# A nanobody against an acyl carrier protein

The target is an acyl carrier protein from the Microgenomates group.

Target sequence: MNTLNQLTPQEQRIIEIISSHFGLDKENVTPASDLVDDLNLQPLELVDLTETLNQKLDINLDTAEASQWKTILDIVHSVMENGDPIKIQANQVNE

Starting nanobody, numbered sequentially along the chain: EVQLAESGGGLVEPGGSLRLSCAASGRTRFLRNMGWGRQAPGKQRELVATIFSWGTAEYVDSVKGRFTISRDNAKNTVYLQMNSLKPEDTAVYYCNALWFLPTGGLGESWGQGTQVTVSS

Every structure and every statement about binding here is a computational prediction, not a measurement.

1. The first mutant carries R32W and S53L. In the starting design, our first running best, CDR1's R32 forms a salt bridge with target E11 and hydrogen-bonds to the backbone of target L4 and Q6, while CDR2's S53 hydrogen-bonds to target H77. Predicted binding goes down sharply, and the mutant cannot be placed reliably. Both polar anchors have become hydrophobic, so either could be responsible.

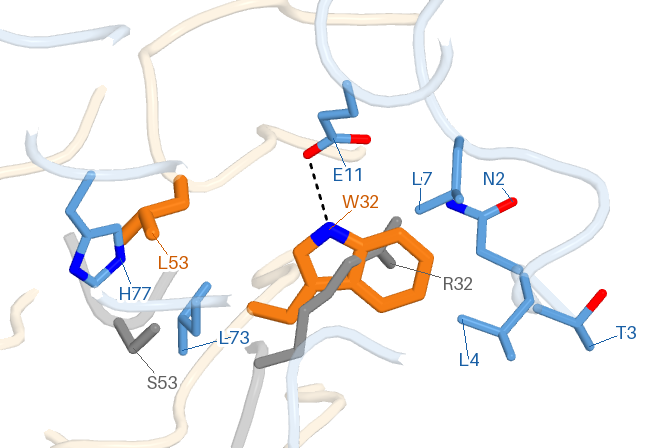
R32W and S53L near target L4, E11 and H77, with old side chains in gray, new ones in orange and target residues in blue. Here and below, any dashes link polar atoms that lie close in one sampled model; the text follows the consensus of the predictions, so the two can differ.

2. F100A and G104S both fall in CDR3, where F100 rests against target L7, P31 and L73 and G104 grazes target T30. Compared with the running best, this binder shows a large loss of predicted affinity. No dependable complex emerges. Alanine probably leaves the hydrophobic patch uncovered, though the serine may contribute.

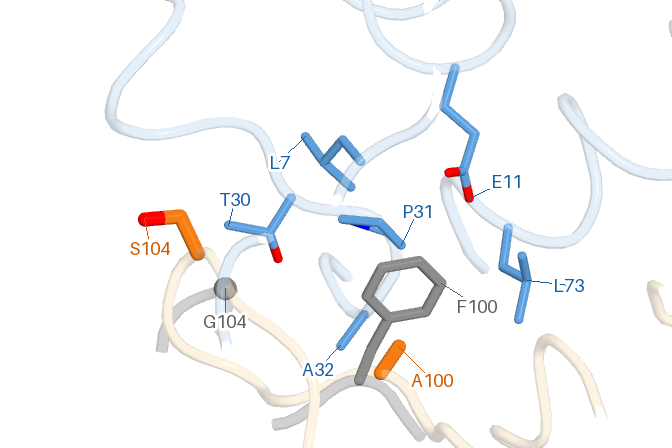
F100A and G104S with target L7, T30, P31 and L73.

3. S53R replaces the serine bonded to target H77, and L106I alters a CDR3 leucine lying along target N5 and Q6. The modelled association seems to deteriorate. The binding geometry is uncertain, so I can only suggest that arginine is too long for the site or that isoleucine branches awkwardly.

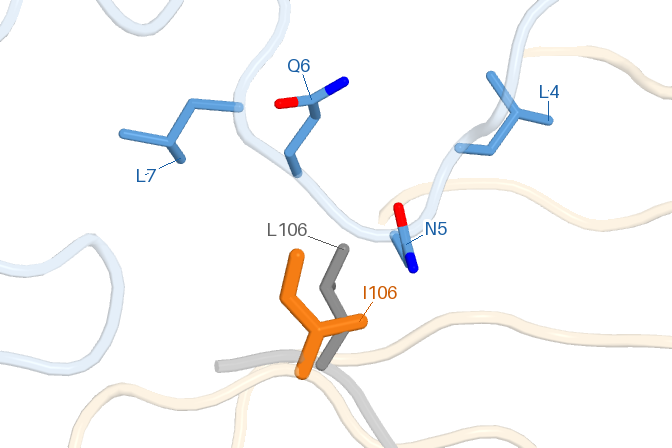
L106I beside target L4, N5, Q6 and L7.

4. F30L shrinks the CDR1 ring contacting target A32, T71 and L73, and R32P replaces the arginine paired with target E11. Predicted affinity falls steeply, with no well-defined placement. Proline lacks arginine's charge and hydrogen-bond donors and may also bend the loop, so we learn little about F30 itself.

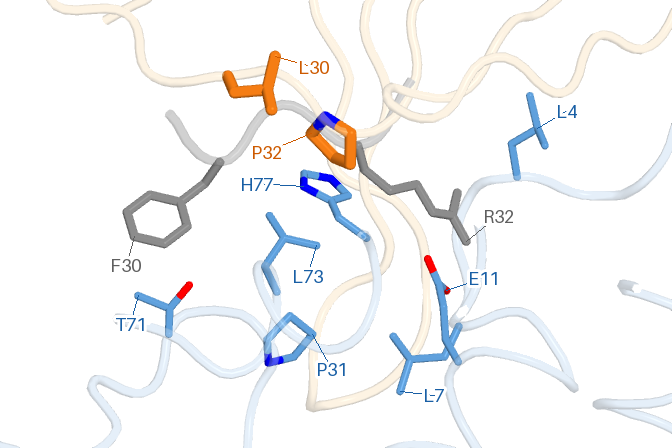
R32P and F30L overlaid on the earlier design's pose, with target L4, E11, T71 and L73.

5. Next come L98V and T103P in CDR3, where L98 leans on target L4 and T103 brushes target T30. The prediction comes out worse than the running best. P103 gains a backbone hydrogen bond to target T30 and binder P102 meets target A32, but V98 hardly reaches L4 and binder T50 loses it. Looser packing around L4 may outweigh the gains.

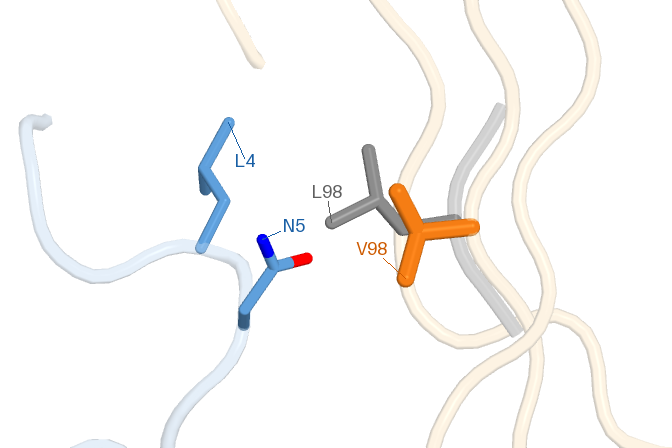
L98V next to target L4 and N5.

6. R32L alone replaces the arginine that engages target E11 and the backbone of L4 and Q6. The model says this greatly weakens the interface, and it finds no convincing arrangement. This isolates R32: leucine keeps some bulk, so the missing charge and hydrogen bonds are the likely cause.

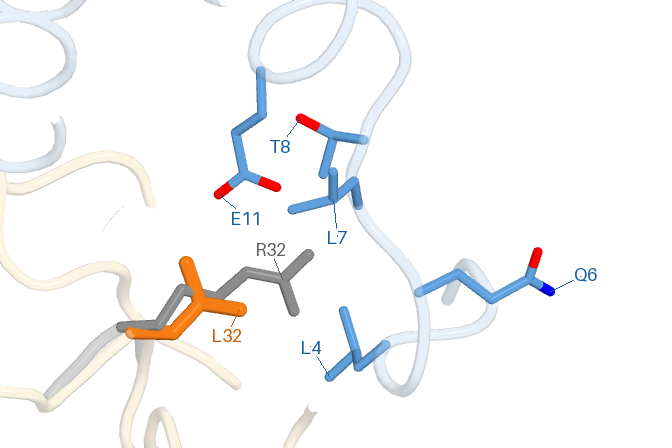
R32L overlaid on the earlier design's pose, with target L4, Q6 and E11.

7. S53A removes the hydroxyl facing target H77, and L106K puts a charge where leucine touches target N5 and Q6. Predicted binding drops a long way, leaving no trustworthy structure. The lost hydrogen bond or the cost of partly burying a lysine could each explain it.

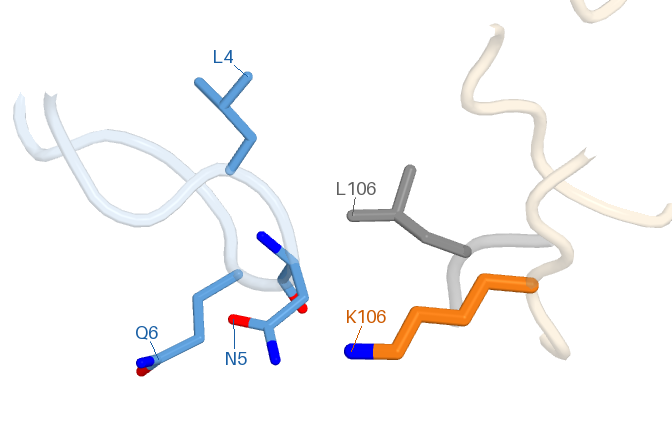
L106K overlaid on the earlier design's pose, with target L4, N5 and Q6.

8. L98H replaces the CDR3 leucine in contact with target L4. Against the running best, the binder gains predicted affinity, and this mutant becomes the running best. Histidine keeps the contact, and framework L47 now reaches target L4 too. The flat ring may let that leucine settle more snugly against the nanobody.

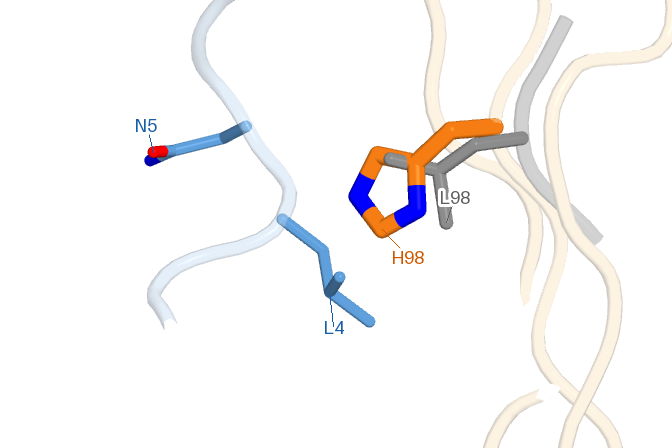
L98H beside target L4 and N5.

9. T50Y enlarges a CDR2 threonine touching target M1 and L4, and G104S again alters the glycine near target T30. The modelled association seems to deteriorate badly, and no reliable pose is found. Tyrosine may crowd the target's N-terminus, but G104S has now appeared in two large losses and is equally suspect.

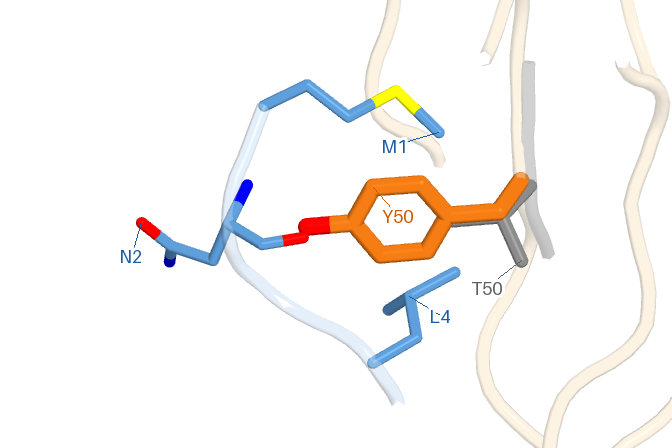
T50Y overlaid on the earlier design's pose, with target M1, N2 and L4.

10. N33T and Y59W change two marginal contacts, binder N33 with target L4 and binder Y59 with target M1. Predicted affinity falls markedly. Neither new residue holds a steady contact, binder L47 loses M1, and binder T50 loses both M1 and L4. One or both changes apparently unseat the target's N-terminus.

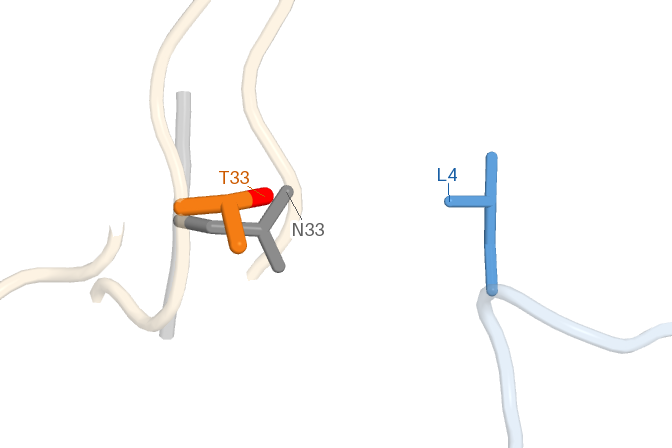
N33T near target L4.

11. F100Y and L106F alter the ring on target L7, P31 and L73 and the leucine along target N5 and Q6. The computed result is better, and the running best takes on both changes. Y100 still covers P31 and L73 and now hydrogen-bonds to target E11, while F106 extends its contacts to L7. Both look useful, but this pair cannot apportion the credit.

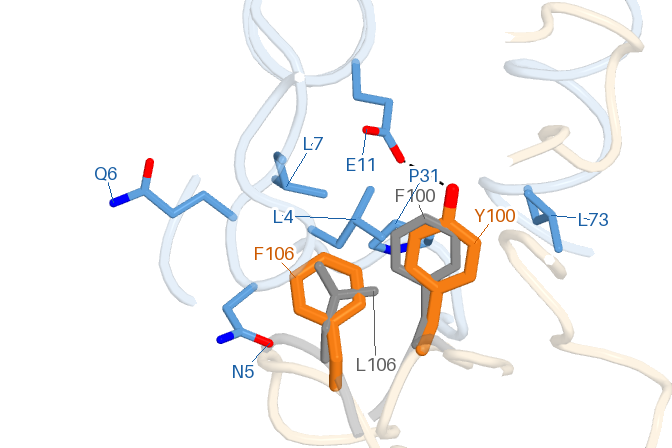
F100Y and L106F among target N5, Q6, L7, E11, P31 and L73.

12. R32I and S53L replace the binder's polar links to target E11, the L4 and Q6 backbone, and H77. The model says the interface is severely weakened and cannot settle on an orientation. Even with Y100 available to bond to E11, hydrophobic side chains apparently cannot stand in for this pair.

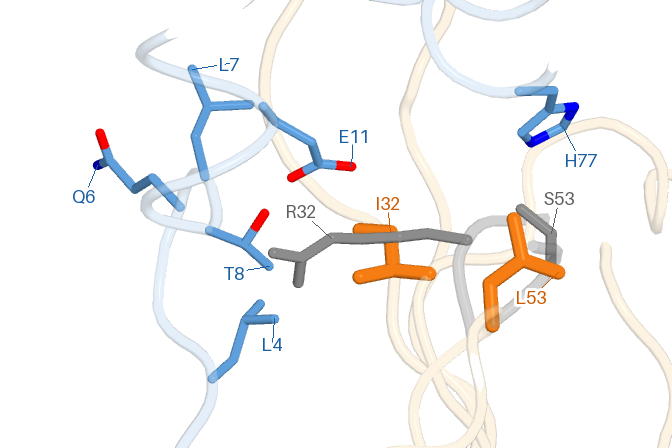
R32I and S53L with target L4, Q6, E11 and H77.

13. Y59M replaces the CDR2 tyrosine that just reaches target M1. Predicted binding stays put, and the running best is unchanged. Methionine makes no lasting contact, which suggests the original touch is worth little.

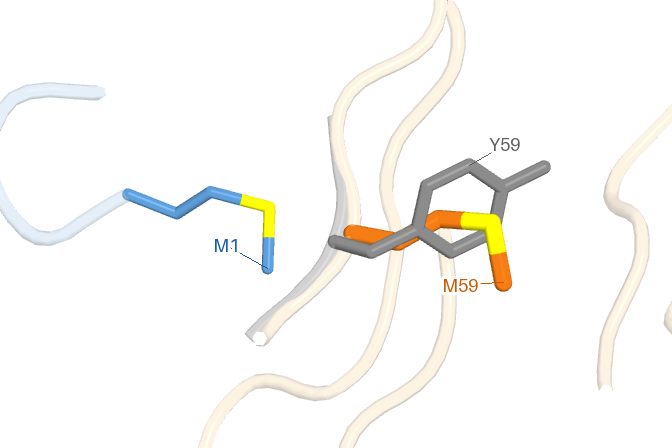
Y59M near target M1.

14. R29S removes a CDR1 positive charge close to target K70, and H98L restores leucine against target L4. Relative to the running best, there is essentially no change in predicted affinity, and neither change is kept. S29 skims target L73, and L98 contacts target L4 and N5. Relief of charge repulsion might offset giving up histidine, or the two residues at 98 may be comparable in this background.

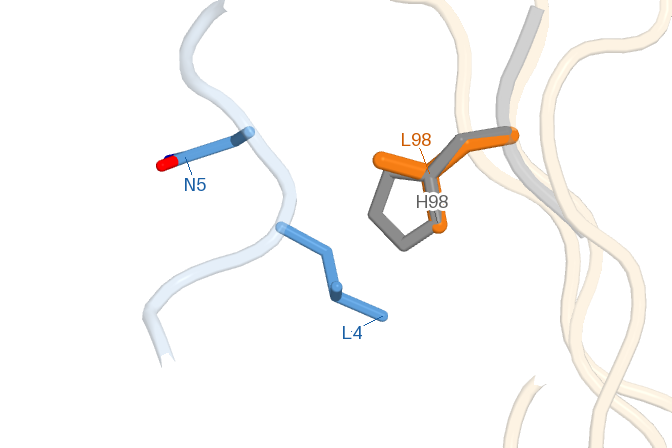
H98L beside target L4 and N5.

15. L31I changes a CDR1 residue with no stable target contact, and T103K changes the threonine brushing target T30. The modelled association seems to improve, and both join the running best. I31 still has no stable contact and K103 only brushes T30, so the contacts do not explain the gain.

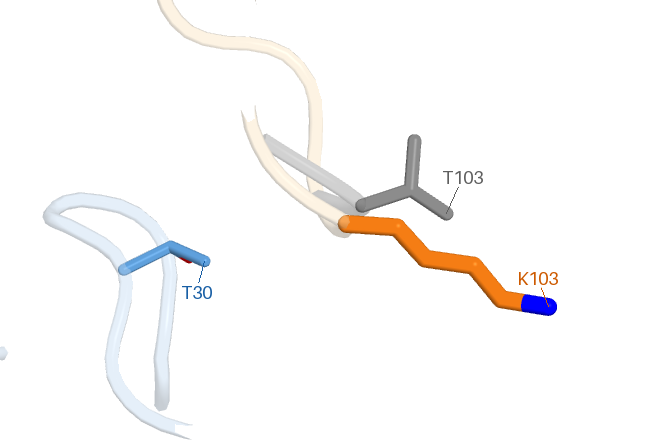
T103K near target T30.

16. N33G removes a side chain grazing target L4, and F106Y adds a hydroxyl to the ring on target N5, Q6 and L7. Predicted affinity falls heavily. Y106 adds contact with L4 and hydrogen bonds to the Q6 and L7 backbone, but binder R32 loses its bond to L4, and binder L47 and T50 lose that residue too. Either change could be shifting the target's N-terminus, and the new bonds do not appear to compensate.

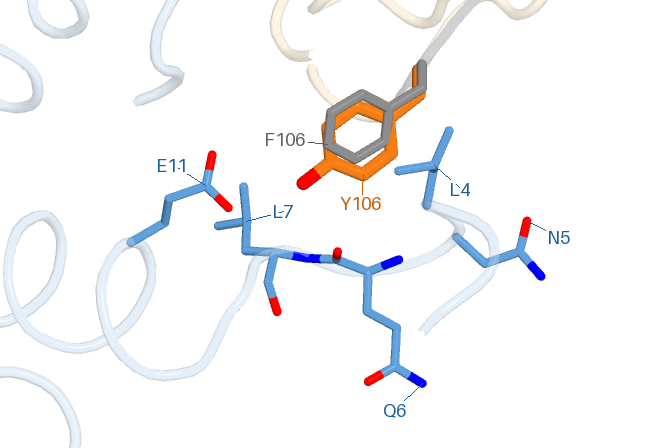
F106Y with target L4, N5, Q6 and L7.

17. Y100F takes only the hydroxyl off the ring that contacts target L7, P31 and L73 and bonds to E11. The prediction is far worse than for the running best. F100 keeps P31 and L73 but loses E11 and L7, and binder L47 leaves target L4, although binder R29 gains a salt bridge to target D74. The hydroxyl evidently matters, probably by fixing the ring's position through E11.

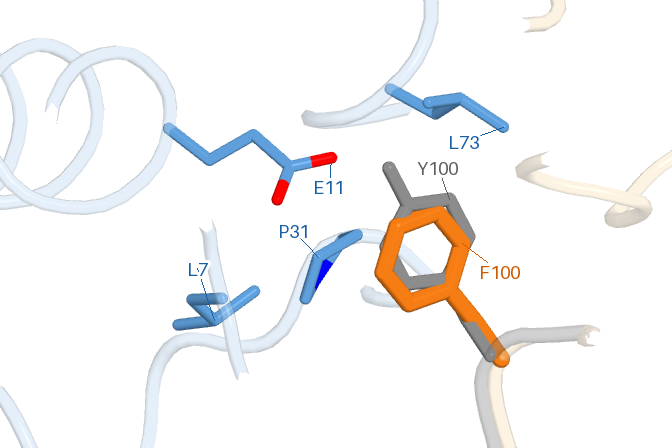
Y100F with target L7, E11, P31 and L73.

18. N33K and L101I change binder residues that lightly touch target L4 and target T30 and A32, respectively. The model says the interface is much weaker. K33 finds no steady partner, and I101 keeps its light contacts. Binder P102 gains target A32, but F30 loses target L73, and T50 and F52 lose target L4. All three mutants replacing N33 break the contact between T50 and L4, hinting at a supporting role for the asparagine, though each carries a second change.

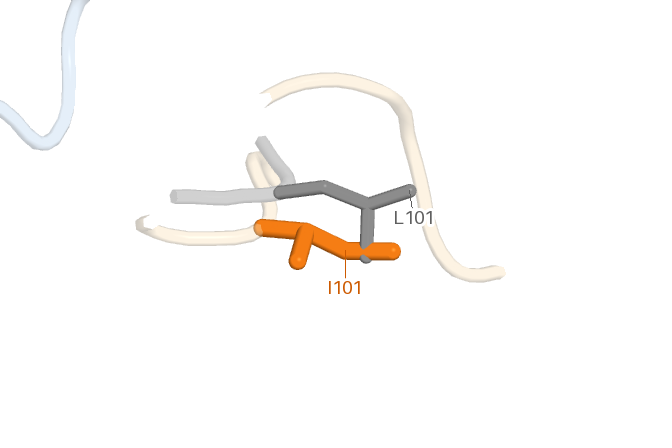
L101I, with no target residue close enough to be drawn.

19. R32V replaces the arginine bound to target E11 and the L4 and Q6 backbone, and G104L enlarges the glycine near target T30. Predicted binding goes down drastically, with no credible placement. Losing the arginine is probably sufficient, although leucine may also strain the CDR3 loop.

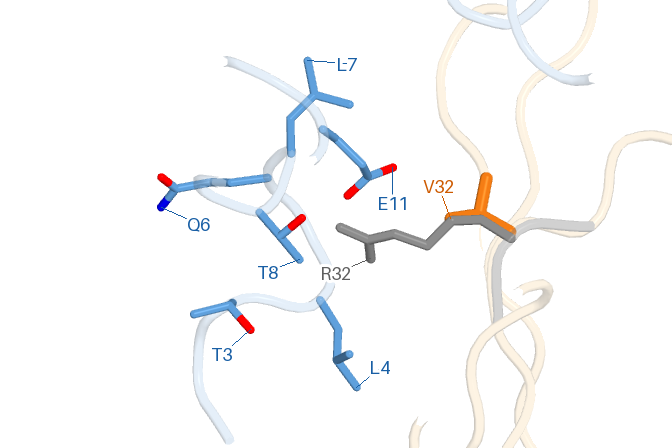
R32V overlaid on the earlier design's pose, with target L4, Q6 and E11.

The best design overall is mutant 15, carrying L31I, L98H, F100Y, T103K and L106F. It is predicted to bind far better than the start, with a confidently modelled interface.

Final sequence: EVQLAESGGGLVEPGGSLRLSCAASGRTRFIRNMGWGRQAPGKQRELVATIFSWGTAEYVDSVKGRFTISRDNAKNTVYLQMNSLKPEDTAVYYCNAHWYLPKGGFGESWGQGTQVTVSS

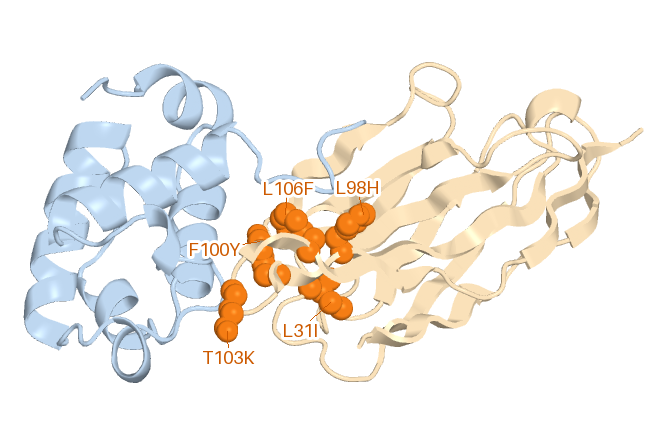
The final complex, with the target in pale blue, the binder in pale orange and side chains that differ from the start as orange spheres.

The predictions favor a binder that meets target E11 twice: with arginine at 32, which also holds the L4 and Q6 backbone, and with tyrosine at 100, whose ring covers target L7, P31 and L73. Single changes support both choices. Target L4 is best kept cradled by binder L47, T50, F52 and residue 98, where histidine is favored and leucine remains plausible. Phenylalanine at 106 suits target N5, Q6 and L7, though it is never tested alone.

The modelled interface also rests on aromatic F30 against target A32, T71 and L73, on W54 against target E11, V76, H77 and M80, and on small, polar S53 bonded to target H77. None of these is tested in isolation. Binder position 59 tolerates methionine, and I31 with K103 is favored for reasons the contacts do not reveal.

Above all, the predictions argue against hydrophobic replacements for R32 and against removing the Y100 hydroxyl. More tentatively, they discourage replacing N33, S53 or G104, and gaining new contacts at the cost of the packing around target L4.